# Substitutions in a nanobody against an ASCH domain-containing protein from Lactobacillaceae

Target sequence: MDIRLDDELFEKISAGTKTVEVFLNDDQMKHFGVGDTLAIHRASNEDDYILTSAWSIKKCRSIAEVYQKFSEKAVGLSSKELARLYPAEKVKRHGLLAIKIKLLKPNYE

Starting nanobody, numbered sequentially like the target: QVQLVESGGGSVQAGGSLRLSCAASGSTISTYFMGWYRQAPGKQRELVAAIASGGKAGYADFVKGRFTISRDNAKNTVYLQMNSLKPEDTAVYYCKAARFGGEGGYPTQDYWGQGTQVTVSS

Here is the predicted structure of the unmutated complex.
Amino acid sequence: MDIRLDDELFEKISAGTKTVEVFLNDDQMKHFGVGDTLAIHRASNEDDYILTSAWSIKKCRSIAEVYQKFSEKAVGLSSKELARLYPAEKVKRHGLLAIKIKLLKPNYE
Amino acid sequence: QVQLVESGGGSVQAGGSLRLSCAASGSTISTYFMGWYRQAPGKQRELVAAIASGGKAGYADFVKGRFTISRDNAKNTVYLQMNSLKPEDTAVYYCKAARFGGEGGYPTQDYWGQGTQVTVSS
């Protein structure tokens, strides 16, 4: 699975401080499981990417539940920032997946 | 819109080599992020290797320098050179083409081949 992240978030993954990625638990995610690869591309240059593996997947019913399980540092976003990405009606409809990721390549690439 | 056909699979003894090809049609792949995936019976499909449109390659940890992904945009084709093959490399190998759509960026538009069987005997 391939995603784009803003350069700031991409840098946090590269540095190893952001270890959790959050998605809506919608139809696009229904076949994504533990051990699957998440290829993370820098938004300003999609040829700059990091390969990661899904280490664990936690279903969350709300943004609050995400931060009960993971720190803001691990997510790389505050509760308020995450709420801007995922509107409340979509979160209520689908729920969220909190995915703990492991880098397949070291941060020196 | 993009159609992918894998070839070059087959049976080989452990320590042997195979070269997989992924021929694309319907559109050029020059702007696509390309990848090879594999699926063994009863297992999830897993990434083997990926190559960006600019040629930057990446590999799963289990590859350990044994495989090389390359692309030839003039032939609209991606390759996987597989060396030092092991019985645990036995799987169906799939080619994937991905490109980010317009606004919002994920998920990609993904295209998959039908797969080619690789069997490595001891």

All structures here were modeled, and every effect on binding is a prediction rather than a measurement.

## K56R

The mutant bearing K56R in CDR2 was predicted to engage the target less tightly than the starting design, the current lead. K56 had formed a salt bridge with target D48 while packing on and hydrogen bonding to target Y49. Arginine kept the charge but yielded no reliable pose, suggesting that lysine's slimmer shape mattered too.

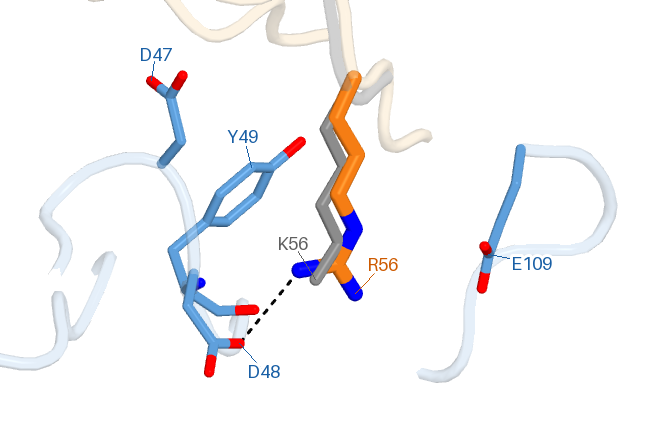
Binder K56R near target D47, D48, Y49 and E109, with the old side chain gray, the new one orange and target residues blue. Here and below, any dashes link polar atoms that lie close in one sampled model; the description keeps to bonds found in a majority of the models.

## A50V

Computationally, the mutant carrying A50V in CDR2 bound unfavorably compared with the current lead. A50 had only grazed target Y49, and the valine mutant could not be placed with confidence. There may have been too little room for a branched side chain.

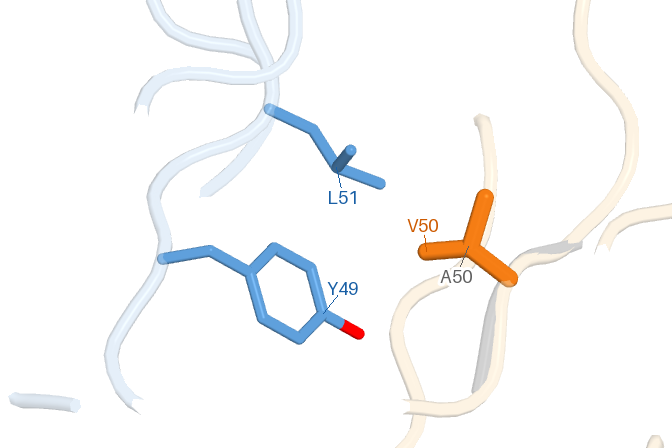
Binder A50V, overlaid on the earlier pose, near target Y49 and L51.

## T108D

With T108D in CDR3, the binder was expected to bind more tightly, and this mutant became the current lead. T108 had packed against target D2, whereas aspartate made no lasting target contact. Binder P107 switched from target Q28 to D2, and binder Y59 gained packing on target Y108. The benefit may have been indirect, through a resettling of the loop.

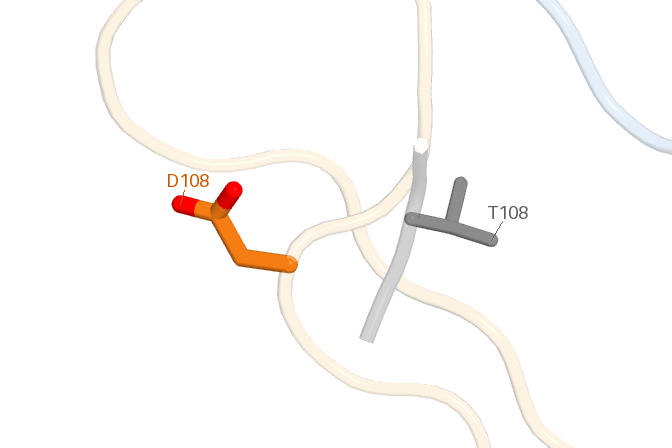
Binder T108D, with the old binder overlaid on the new pose and no target residue near enough to draw.

## E103Y

The mutant bearing E103Y in CDR3 was predicted to engage the target far less tightly than the current lead, and it lacked a dependable pose. E103 had merely brushed target R4, which hardly explained so large a drop. Glutamate may have supplied longer-range attraction to the arginine, or the tyrosine ring may have disturbed the loop.

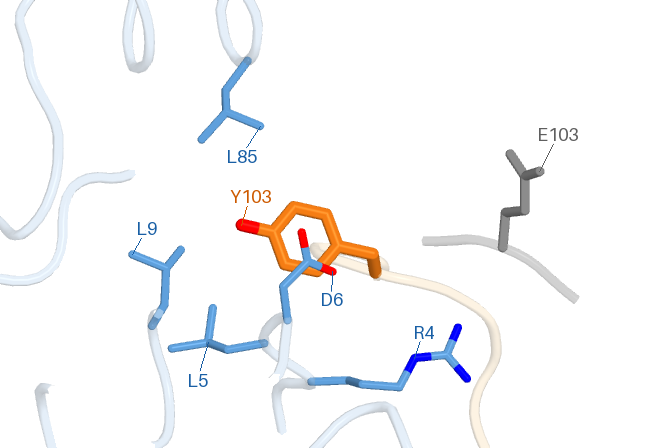
Binder E103Y, overlaid on the earlier pose, near target R4, L5, D6, L9 and L85.

## Y106E

Computationally, the mutant carrying Y106E in CDR3 bound very unfavorably compared with the current lead. Y106 had rested against target M1, I3 and Q28, while glutamate left the pose uncertain. A charged group was probably a poor replacement for a ring on this largely nonpolar patch.

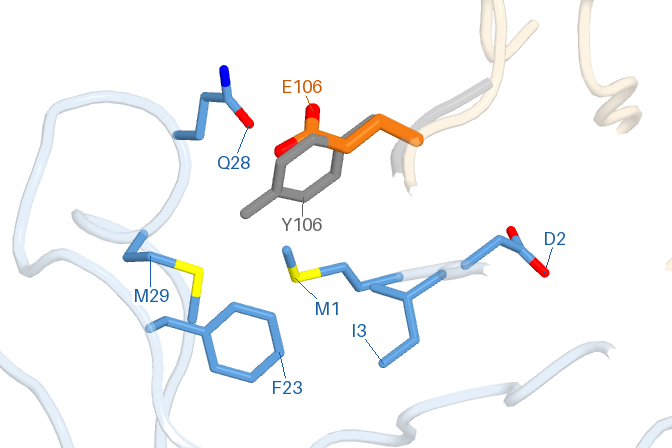
Binder Y106E near target M1, D2, I3, F23, Q28 and M29.

## S53E

With S53E in CDR2, the binder was expected to bind much less tightly. S53 had hydrogen bonded to target D47 through both backbone and side chain. No convincing pose emerged with glutamate, plausibly because it brought extra bulk and a negative charge next to that aspartate.

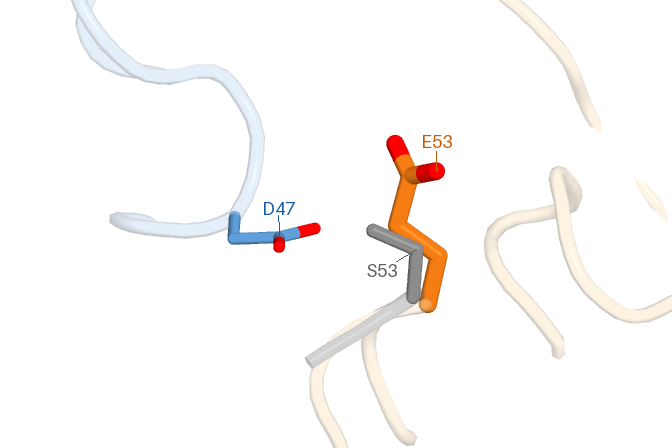
Binder S53E beside target D47.

## Y59V

The mutant bearing Y59V in CDR2 was predicted to engage the target less tightly than the current lead. Y59 had packed on target Y108, but valine only skimmed target K105, P106 and N107. The shorter side chain apparently lacked the reach to lie against the target's C-terminal tail.

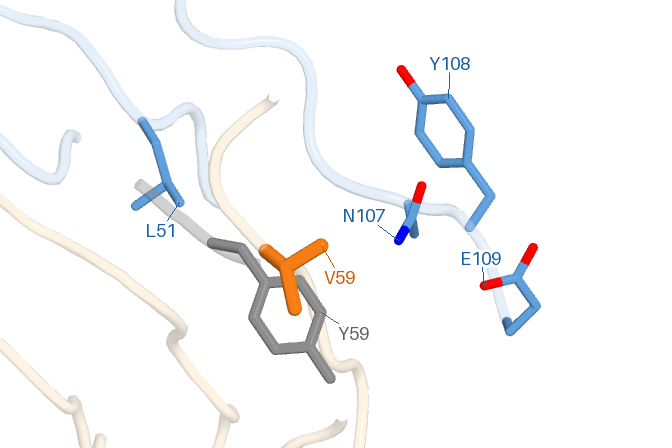
Binder Y59V near target L51, N107, Y108 and E109.

## G58E

Computationally, the mutant carrying G58E in CDR2 bound unfavorably compared with the current lead. Glutamate retained glycine's backbone hydrogen bond to target Y49 and added packing on target Y49 and L51, so the contacts alone did not explain the loss. Pressing a charge against these hydrophobic side chains may have cost more than the packing returned.

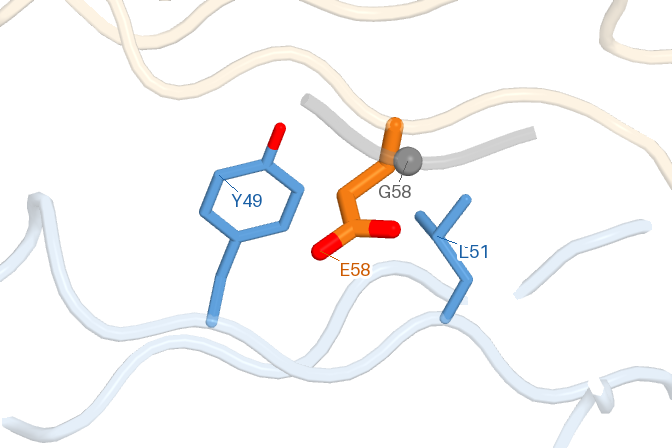
Binder G58E near target Y49 and L51.

## F100G

With F100G in CDR3, the binder was expected to bind far less tightly. The phenylalanine had packed against target D2, I3, R4, H41 and E46. Glycine removed the whole side chain and the modeled pose became unreliable, consistent with the ring serving as an anchor.

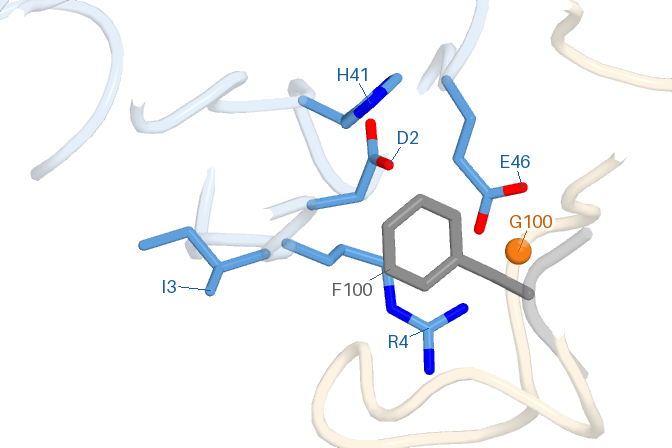
Binder F100G, overlaid on the earlier pose, near target D2, I3, R4, H41 and E46.

## G105L

The mutant bearing G105L in CDR3 was predicted to engage the target much more tightly than the current lead, and took its place with T108D retained. Leucine preserved glycine's backbone-to-backbone hydrogen bond with target R4 and added packing on target I3 and F23. Covering these hydrophobic residues probably drove the gain.

Elsewhere, binder framework residue Y37 gained a hydrogen bond to the backbone of target M1, binder Y106 lost its packing on M1, and binder Y59 shifted from target Y108 to N107.

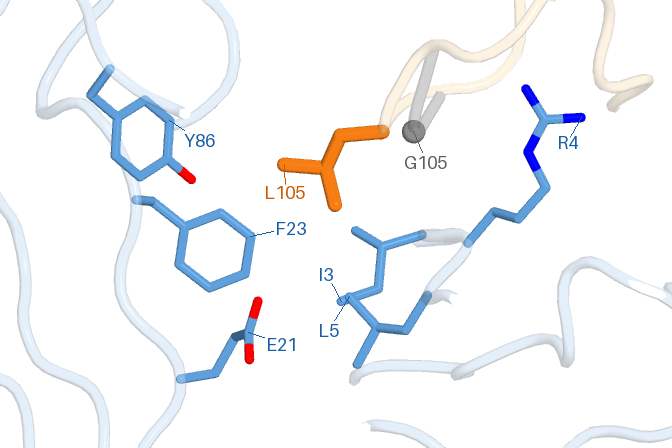
Binder G105L near target I3, R4, L5, E21, F23 and Y86.

## A57P

Computationally, the mutant carrying A57P in CDR2 bound comparably to the current lead and was not kept. Alanine had made only glancing contact with target Y49, whereas proline formed a backbone hydrogen bond to it. The bond from binder Y37 to target M1 disappeared, perhaps offsetting that addition.

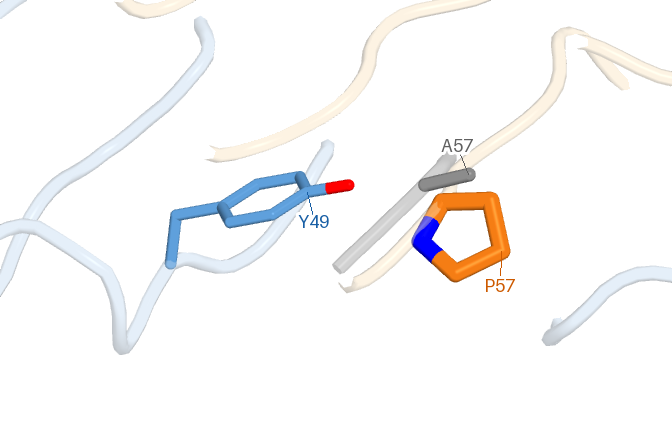
Binder A57P beside target Y49.

## F100L

With F100L in CDR3, the binder was expected to bind much less tightly. Leucine still packed on target H41 and E46 and made a backbone hydrogen bond to R4, but it lost phenylalanine's packing on target D2, I3 and R4. Binder D110 also came close to the like-charged target D2, and binder Y37 lost its bond to M1. Together with F100G, this suggested that the site needed a broad, flat ring rather than hydrophobicity alone.

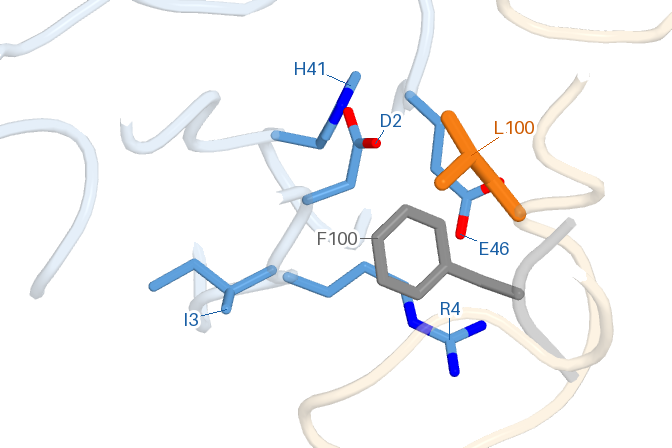
Binder F100L near target D2, I3, R4, H41 and E46.

## G101F

The mutant bearing G101F in CDR3 was predicted to engage the target less tightly than the current lead. Glycine's backbone had hydrogen bonded to target R4, while phenylalanine scarcely reached that residue. The bond may have depended on a loop shape that glycine adopts more easily.

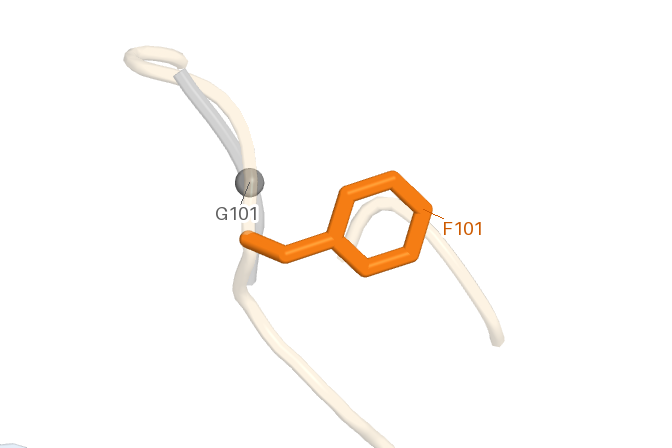
Binder G101F, with no target residue near enough to draw.

## S53G

Computationally, the mutant carrying S53G in CDR2 bound about as well as the current lead, which stayed in place. Glycine gave up serine's side-chain hydrogen bond to target D47 but kept the backbone one. The hydroxyl thus seemed dispensable, and the earlier S53E penalty more likely came from glutamate's charge or size.

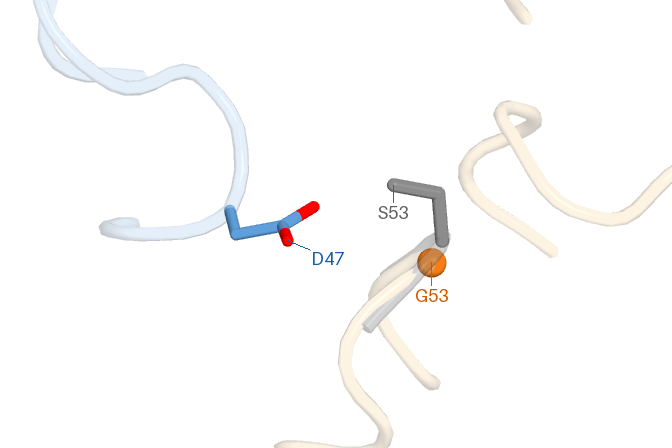
Binder S53G beside target D47.

## L105A

With L105A in CDR3, the binder was expected to bind less tightly. Alanine maintained the backbone hydrogen bond with target R4 but lost leucine's packing on target I3 and F23. Binder Y106 returned to target M1, and binder Y37 lost its bond there. Since glycine and alanine both made the R4 bond, leucine's advantage appeared to lie in its larger nonpolar side chain.

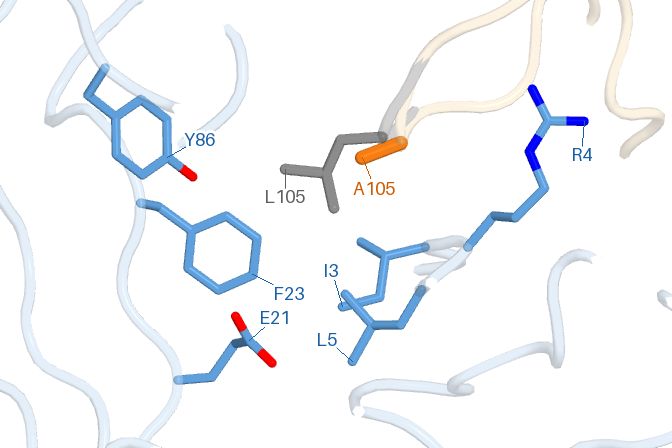
Binder L105A near target I3, R4, L5, E21, F23 and Y86.

## A57G

The mutant bearing A57G in CDR2 was predicted to engage the target about as tightly as the current lead and was not carried forward. Like alanine, glycine lightly touched target Y49, and it also brushed target N107 and Y108. Hydrogen bonds from binder Y37 and K56 to the backbones of target M1 and Y49, respectively, were lost, so neither seemed essential.

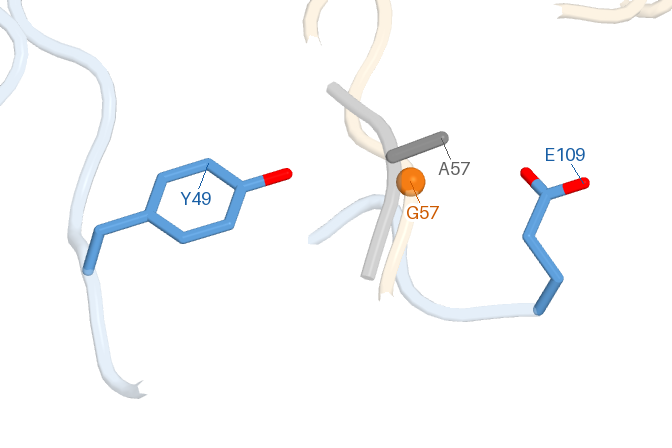
Binder A57G near target Y49 and E109.

## Y106W

Computationally, the mutant carrying Y106W in CDR3 bound unfavorably compared with the current lead. Tyrosine had packed on target I3, F23 and Q28, and tryptophan extended this to target M1 and M29. The wider contact did not account for the decline, though the larger ring may have fitted awkwardly or missed tyrosine's hydroxyl.

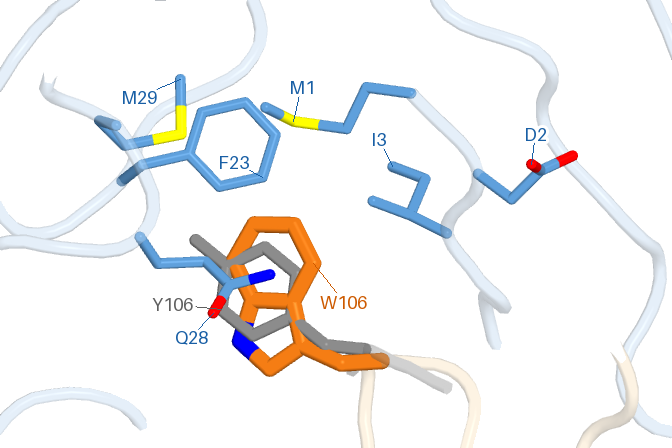
Binder Y106W near target M1, D2, I3, F23, Q28 and M29.

## The final design

The best design combined T108D and G105L. It had a confidently modeled interface and was predicted to bind far more tightly than the starting nanobody.

Final sequence: QVQLVESGGGSVQAGGSLRLSCAASGSTISTYFMGWYRQAPGKQRELVAAIASGGKAGYADFVKGRFTISRDNAKNTVYLQMNSLKPEDTAVYYCKAARFGGEGLYPDQDYWGQGTQVTVSS

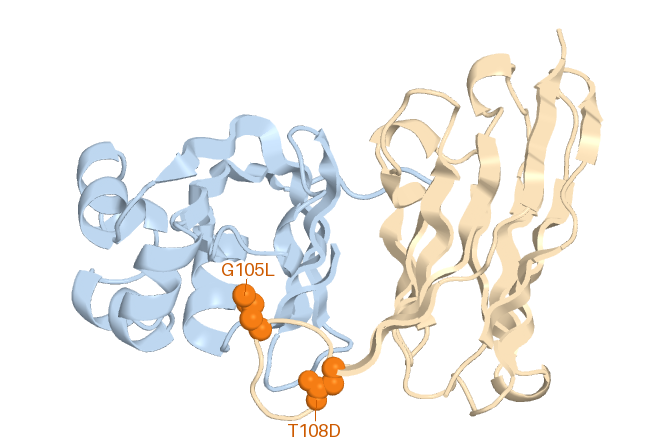
The final complex, with the target pale blue, the binder pale orange and the substituted side chains, L105 and D108, as orange spheres.

## What this target wants from a binder

The predictions favored a CDR3 fitted along the target's N-terminal strand. This meant phenylalanine at binder position 100, leucine at 105 to cover target I3 and F23, and tyrosine at 106. Backbone hydrogen bonds from binder G101, G102, G104 and L105 held target R4. Glutamate was preferred to tyrosine at binder position 103, and aspartate to threonine at 108, although neither made substantial target contact.

Along target D47 to Y49, the predictions favored lysine at binder position 56 and small residues at 50, 53 and 58. Binder Y59 reached the target's tail, while position 57 tolerated alanine, proline or glycine. Binder F33, L47 and K96, the last in a salt bridge with target D2, also sat in the interface but were never varied.

The models argued against shrinking binder F100, L105 or Y59, against glutamate beside target D47 or on hydrophobic surface, and against added bulk at binder positions 50, 101 and 106. Extra contacts alone did not ensure tighter predicted binding: the largest gain came from covering a hydrophobic patch while preserving a backbone hydrogen bond.